Scientist: The surface this binder covers is helical, a mix of hydrophobic and polar side chains with many lysines and arginines. It belongs to large ribosomal subunit protein uL29 from Thermofilaceae.

The target sequence is: MSSIEDIRKMSREEREKRLQELRAELARLKAQAHRGSLENPSSIRKIKREIARILTVMNEEKLGKSKSQVAATAEKQ

The starting design, an 85-residue minibinder, is: SEEYVEYSVFVPDKEKREKLRNRVKEALKNDDGYKPEDAKDIDLFITRDLVNLFLPKKYEGLVKKVLKEFGIKKSDYIVFVIEED

Co-folded model of the target and the binder:
């Protein structure tokens, strides 16, 4: 599972590709769980959390572009 | 199927970020409909200028109420729905 720092180092294209891969994997795990064949239920939770981390970094860039003045003032260190 | 939401809230003031995260945590604990087993699906954290609020969609109304208390406008946050059919 990638950390926030690792995700920040990715390019936008890499983050989008990773997000697509994780969404596909989540769909597979959900299908397994629906059929009662999922071995490790925590796998779904881990995938959801990694997806949320990628969305956080993507949101951070998006909001930073529209809030750059405020962000520069707030983060001096 | 269950749905989750992720709120990414831009809060430039460090103290306000901490207060917002703590207030959402408090509101969840005090909510009459709060189920302790949902704790494993809740992740409230801070990264740089963002307060991130990941939780089951059923608690979204509570989050919106807290954001309103803090005077946070729609332009200051982004919402994603995770796991839609």
């Amino acid at each position: 599972m990638s950390s926030i720092e690792d995700i920040r180092k990715m390019s936008r294209e890499e983050r989008e590709k990773r997000l697509q891969e994780l969404r596909a994997e989540l769909a597979r795990l959900k299908a397994q769980a629906h059929r009662g064949s999922l071995e490790n239920p925590s796998s779904i939770r881990k995938i959801k959390r990694e997806i949320a981390r990628i969305l956080t970094v993507m949101n951070e860039e998006k909001l930073g572009k529209s809030k750059s003045q405020v962000a520069a003032t707030a983060e001096k260190q | 199927s269950e749905e989750y939401v992720e709120y990414s809230v831009f809060v430039p003031d460090k103290e306000k970020r901490e207060k917002l995260r703590n207030r959402v945590k408090e509101a969840l604990k005090n909510d009459d409909g709060y189920k302790p087993e949902d704790a494993k699906d809740i992740d409230l954290f801070i990264t740089r200028d963002l307060v991130n609020l990941f939780l089951p969609k059923k608690y979204e109304g509570l989050v919106k109420k807290v954001l309103k208390e803090f005077g946070i406008k729609k332009s200051d946050y982004i919402v994603f729905v995770i796991e839609e059919d």

How should I read the comparisons?

Colleague: Every structure and binding outcome here comes from computational prediction, not measurement. Each candidate makes substitutions in the binder and is compared with the running best, initially the starting design.

Scientist: What about glutamine in place of Glu83, with asparagine in place of Asp85? Both are loop residues. Glu83 lies against target Leu26 and forms salt bridges to target Lys30 and Lys48, while Asp85 only grazes that Lys30.

Colleague: Predicted affinity is lower, and no reliable pose emerges. Neutral amides cannot form salt bridges, so the lost charge at position 83 is a likely cause, though both residues change together.

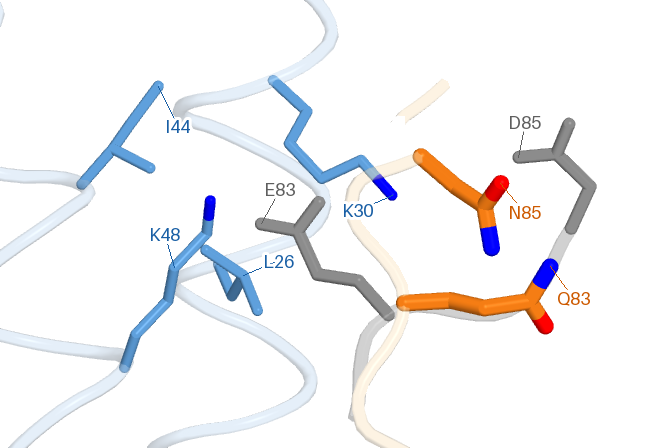
Glutamine in place of Glu83 and asparagine in place of Asp85, overlaid on the earlier pose near target Lys30 and Lys48, with old side chains gray, new ones orange and target residues blue. Here and below, any dashes link polar atoms that lie close in one sampled model; the text counts only contacts that most of the models share.

Scientist: And asparagine in place of Asp76, with glutamine in place of Ile82? These are also in loops, where Asp76 brushes target Lys67 and Ile82 rests on target Ala52.

Colleague: This candidate is predicted to bind worse, and its placement is uncertain. A polar amide may be a poor partner for alanine's methyl group, but the lost negative charge could also matter.

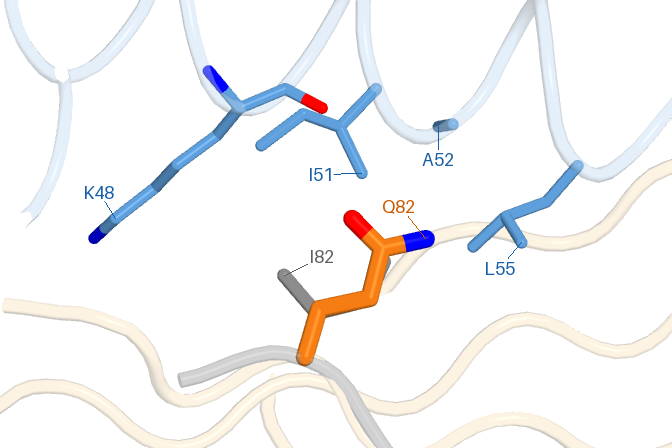
Glutamine in place of Ile82, overlaid on the earlier pose near target Ile51 and Ala52.

Scientist: Ser8, in the binder's first strand, hydrogen-bonds to target Asn59. What does lysine in place of Ser8 do?

Colleague: It is expected to hurt. There is no dependable pose to inspect, but a long, charged chain probably cannot fit where the small hydroxyl does.

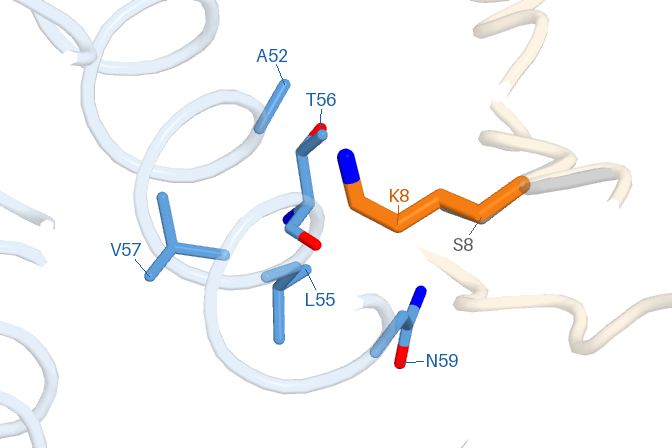
Lysine in place of Ser8, overlaid on the earlier pose near target Thr56 and Asn59.

Scientist: Consider histidine in place of Phe80, with aspartate in place of Glu83. Phe80, in the fourth strand, touches target Leu55 and Asn59, and Glu83 has its two salt bridges.

Colleague: Predicted affinity is much higher, and both substitutions enter the running best. His80 stays against target Leu55 and adds a hydrogen bond to Asn59. Asp83 keeps both salt bridges while giving up contact with target Leu26. Elsewhere, binder Phe45 meets target Arg53 and Thr56. A ring that can both pack and hydrogen-bond plausibly suits this spot, although neither substitution can take sole credit.

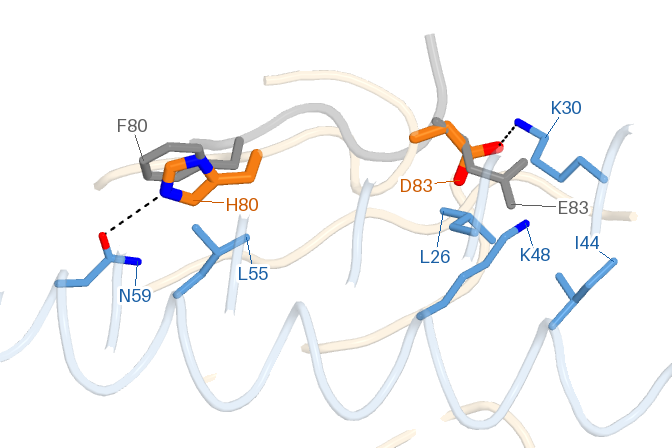
Histidine in place of Phe80 and aspartate in place of Glu83, with target Lys30, Lys48, Leu55 and Asn59.

Scientist: What about glutamate in place of Asp41, with isoleucine in place of Thr47? Asp41, in the second helix, pairs with target Arg45. Thr47, in the second strand, hydrogen-bonds to target Glu60.

Colleague: The pair is predicted to weaken binding. Glu41 keeps the salt bridge, while Ile47 leans on target Ile4 and Arg8. That packing may not repay the loss of threonine's hydrogen bond.

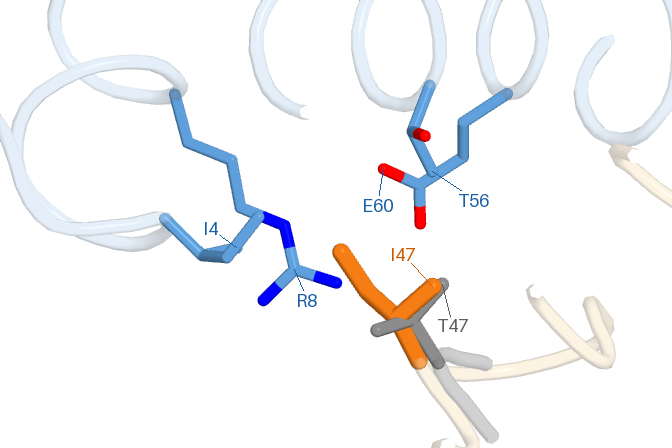
Isoleucine in place of Thr47, with target Ile4, Arg8 and Glu60.

Scientist: Binder Ile78, in the fourth strand, sits against target Asn59, Lys62 and Leu63. How does aspartate in place of Ile78 fare?

Colleague: It is predicted to bind much worse. Asp78 gains a salt bridge to target Lys62 but leaves Leu63, and binder Asp76 loses its bridge to target Lys67. Hydrophobic cover seems more valuable here than a new charge pair, perhaps because stripping water from a carboxylate is costly.

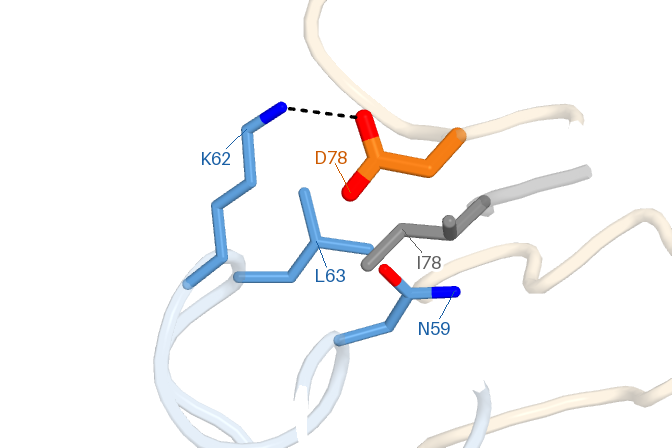
Aspartate in place of Ile78, with target Asn59, Lys62 and Leu63.

Scientist: Take glutamate in place of Arg48, with lysine in place of Leu50. Binder Arg48, in a loop, bridges to target Glu60 but also touches the like-charged target Arg8. Leu50, in the third strand, contacts target Asn59, Glu60 and Leu63.

Colleague: Predicted affinity is far lower, with no trustworthy pose. Reversing the charge could turn attraction to target Glu60 into repulsion, and lysine may replace leucine's hydrophobic packing poorly. Either could be responsible.

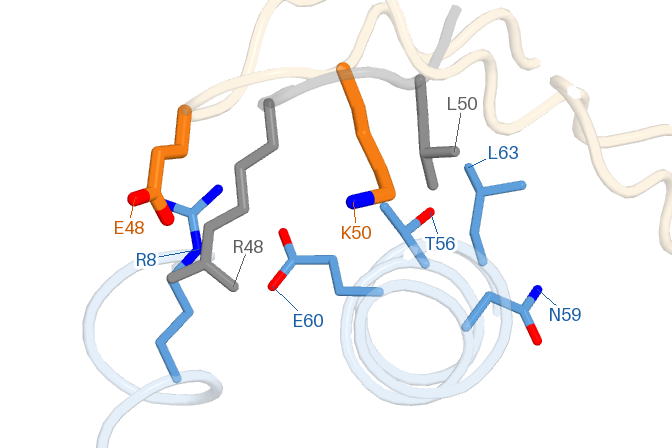
Glutamate in place of Arg48 and lysine in place of Leu50, with target Arg8, Glu60 and Leu63.

Scientist: What about arginine in place of Glu6? This first-strand glutamate touches target Ala52 and hydrogen-bonds to target Thr56.

Colleague: That is expected to hurt a great deal, and the model cannot place the binder with confidence. Arginine may be too bulky, and it brings positive charge toward an already basic surface.

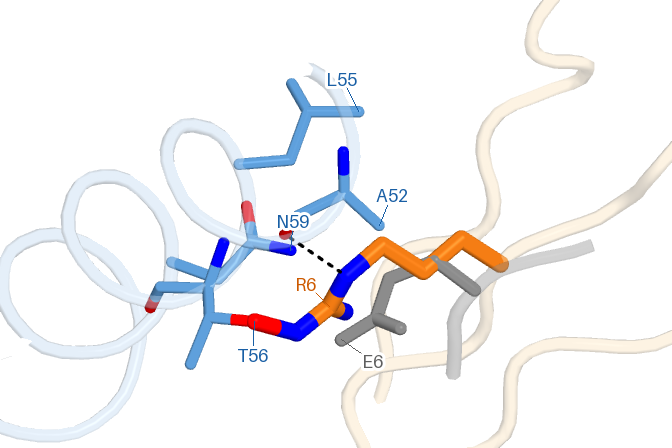
Arginine in place of Glu6, with target Ala52, Leu55 and Thr56.

Scientist: And leucine in place of Asp49, with leucine in place of His80? Asp49, in a loop, has no consistent target partner. His80 contacts target Leu55 and hydrogen-bonds to target Asn59.

Colleague: Together they are predicted to weaken binding greatly. Leu49 finds no lasting contact either, while Leu80 still touches target Leu55 but cannot make the hydrogen bond. That makes position 80 the likelier cause.

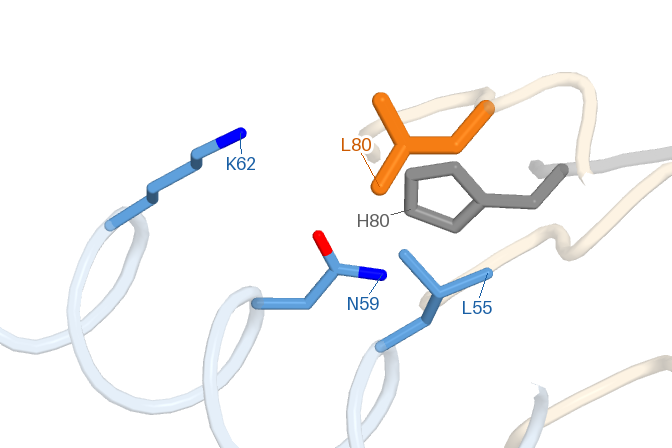
Leucine in place of His80, with target Leu55 and Asn59.

Scientist: Suppose we have glutamate in place of Arg48, with phenylalanine in place of His80. The old residues supply a salt bridge to target Glu60 and a hydrogen bond to target Asn59, respectively.

Colleague: This candidate is predicted to bind far worse, and its pose is unresolved. Neither new side chain can make its predecessor's polar interaction, so both may contribute.

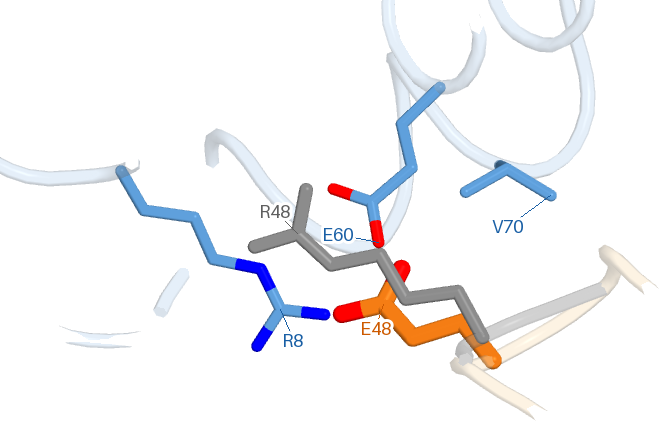
Glutamate in place of Arg48, overlaid on the earlier pose near target Arg8 and Glu60.

Scientist: Binder Tyr4, in the first strand, lies against target Lys48. What happens with histidine in place of Tyr4?

Colleague: It is predicted to strengthen binding greatly, and it joins the running best. His4 keeps that packing and adds a hydrogen bond to the lysine. Binder Lys40 and Thr47 also settle against target Arg45 and Thr56, respectively. The smaller ring probably puts an accepting nitrogen within reach of the lysine's amino group.

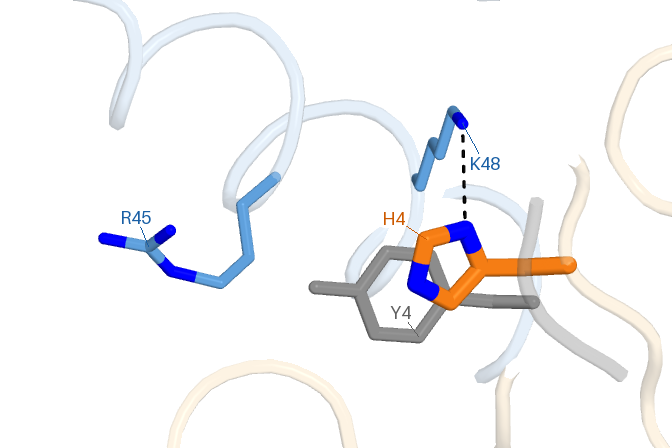
Histidine in place of Tyr4, with target Arg45 and Lys48.

Scientist: How about tyrosine in place of His80, with asparagine in place of Asp85? His80 still engages target Leu55 and Asn59, and Asp85 now just skims target Arg23.

Colleague: Predicted affinity is much lower. Tyr80 touches target Leu55 without bonding to Asn59, and Asn85 only brushes target Ala27 and Lys30. Tyrosine can hydrogen-bond, but its hydroxyl presumably lies too far out to stand in for histidine's nitrogen. An effect from position 85 remains possible.

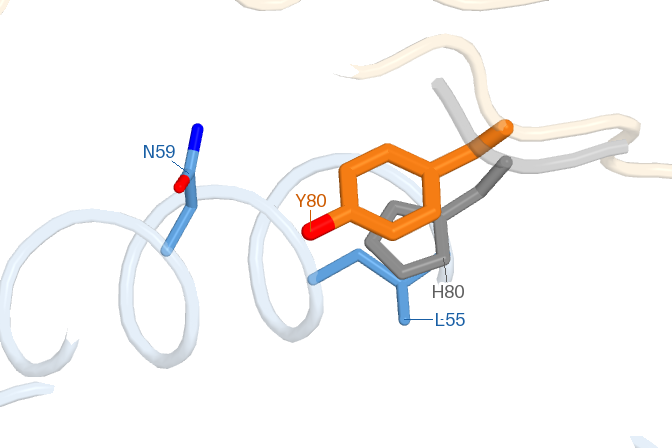
Tyrosine in place of His80, with target Leu55 and Asn59.

Scientist: Consider leucine in place of Glu6, with arginine in place of Phe10, both in the first strand. Glu6 meets target Ala52 and Thr56, and Phe10 rests on target Leu63 and Lys67.

Colleague: The pair is expected to help, and both carry into the running best. Leu6 gives up the hydrogen bond to target Thr56 but covers Ala52 and Leu55, while Arg10 keeps phenylalanine's partners. A better hydrophobic match at position 6 may outweigh the salt bridges lost elsewhere, though arginine's share cannot be separated out.

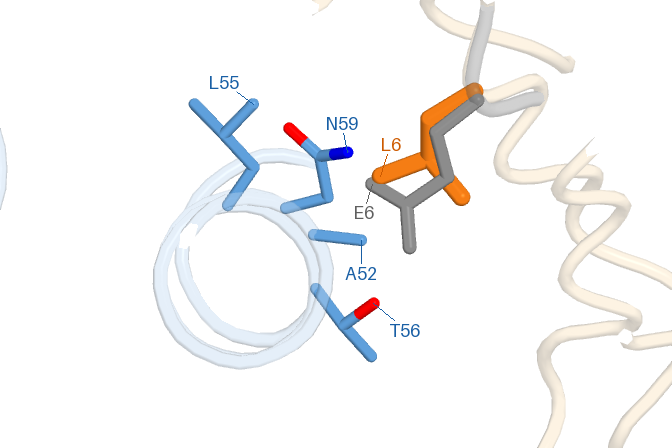
Leucine in place of Glu6, with target Ala52, Leu55 and Thr56.

Scientist: What about lysine in place of Arg10, with asparagine in place of Glu84? Arg10 touches target Leu63 and Lys67, and Glu84, in a loop, has a backbone hydrogen bond with target Arg23.

Colleague: Predicted affinity is about the same, so the running best stays. Lys10 leaves target Lys67 but still touches Leu63 and hydrogen-bonds to its backbone, perhaps an even trade. Asn84 keeps the backbone bond, which probably depends little on the side chain.

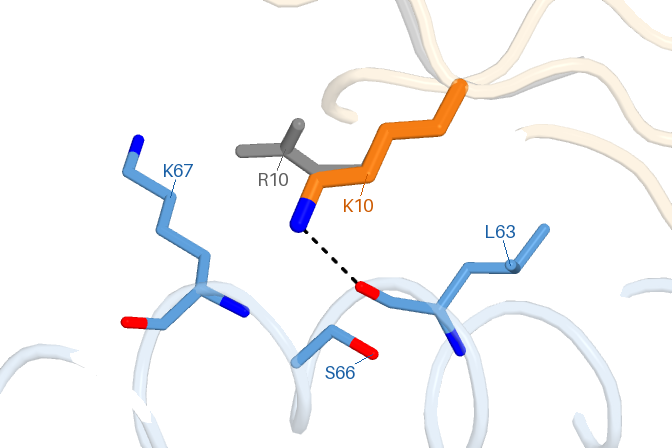
Lysine in place of Arg10, with target Leu63 and Lys67.

Scientist: And glutamine in place of Ser8, with isoleucine in place of Leu50? Ser8 hydrogen-bonds to target Asn59, while Leu50 spans target Asn59, Glu60 and Leu63.

Colleague: They are expected to hurt severely. Gln8 bonds to the backbone of target Thr56 instead, and Ile50 retains only target Leu63. Binder Leu6 also loses target Leu55. Extra length at position 8, earlier branching at position 50, or both may disturb the fit.

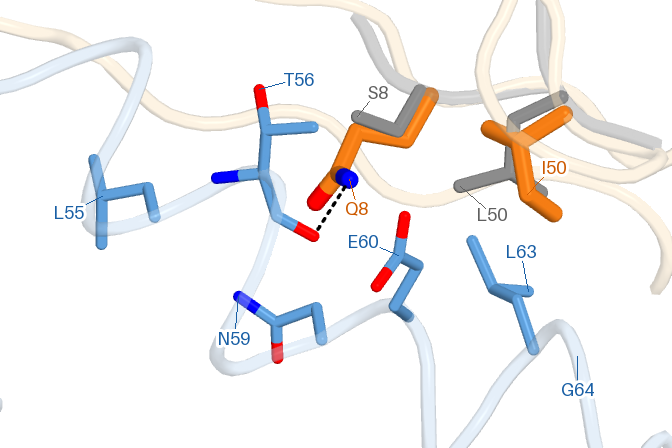
Glutamine in place of Ser8 and isoleucine in place of Leu50, with target Thr56, Asn59, Glu60 and Leu63.

Scientist: How does tyrosine in place of Leu6 fare alongside phenylalanine in place of Leu50? Leu6 covers target Ala52 and Leu55, and Leu50 covers target Asn59, Glu60 and Leu63.

Colleague: The candidate is predicted to bind worse. Tyr6 keeps leucine's partners and adds a hydrogen bond to target Thr56, while Phe50 loses target Asn59. The rings may crowd the interface, but these mixed changes do not clearly explain the result.

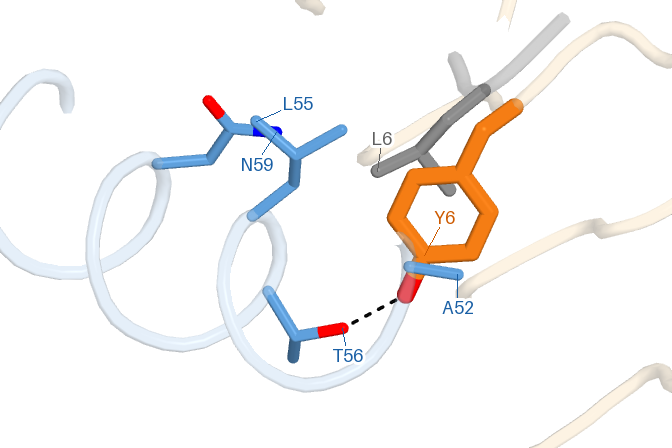
Tyrosine in place of Leu6, with target Ala52, Leu55 and Thr56.

Scientist: Which design ranks highest overall?

Colleague: The one carrying His4, Leu6, Arg10, His80 and Asp83. It is predicted to bind far better than the start, with a confidently modelled interface.

Its sequence is: SEEHVLYSVRVPDKEKREKLRNRVKEALKNDDGYKPEDAKDIDLFITRDLVNLFLPKKYEGLVKKVLKEFGIKKSDYIVHVIDED

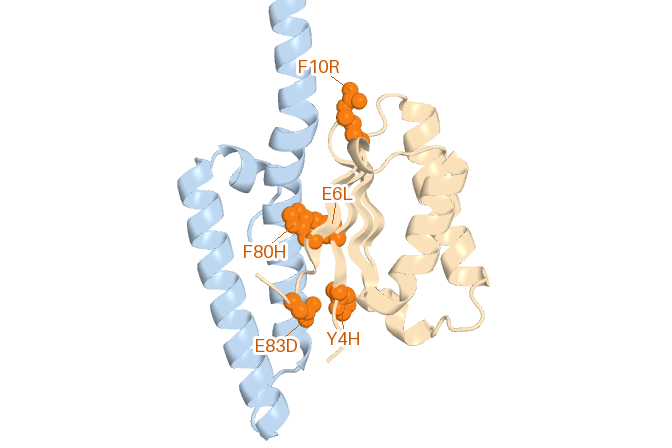
The whole final complex, with the target pale blue, the binder pale orange and side chains that differ from the start as orange spheres.

Scientist: So what does this target want from a binder?

Colleague: The predictions favor aliphatic side chains over the target's Ala52, Leu55 and Leu63, supplied by binder Leu6, Leu50, Ile78 and Ile82. They also favor compact hydrogen-bonding partners: binder His4 for target Lys48, and binder Ser8 and His80 for target Asn59. The preferred charge pairs join binder Asp83 to target Lys30 and Lys48, and binder Arg48 to target Glu60. Binder positions 10 and 84 appear more tolerant.

On the binder, the predictions argue against long side chains at position 8, arginine at 6 and aspartate at 78. Less certainly, since these come from paired substitutions, they disfavor replacing His80 or Leu50, removing the hydroxyl at 47, reversing the charge at 48, making 82 polar or neutralizing 83. An added salt bridge or hydrogen bond looks most promising when the existing packing survives.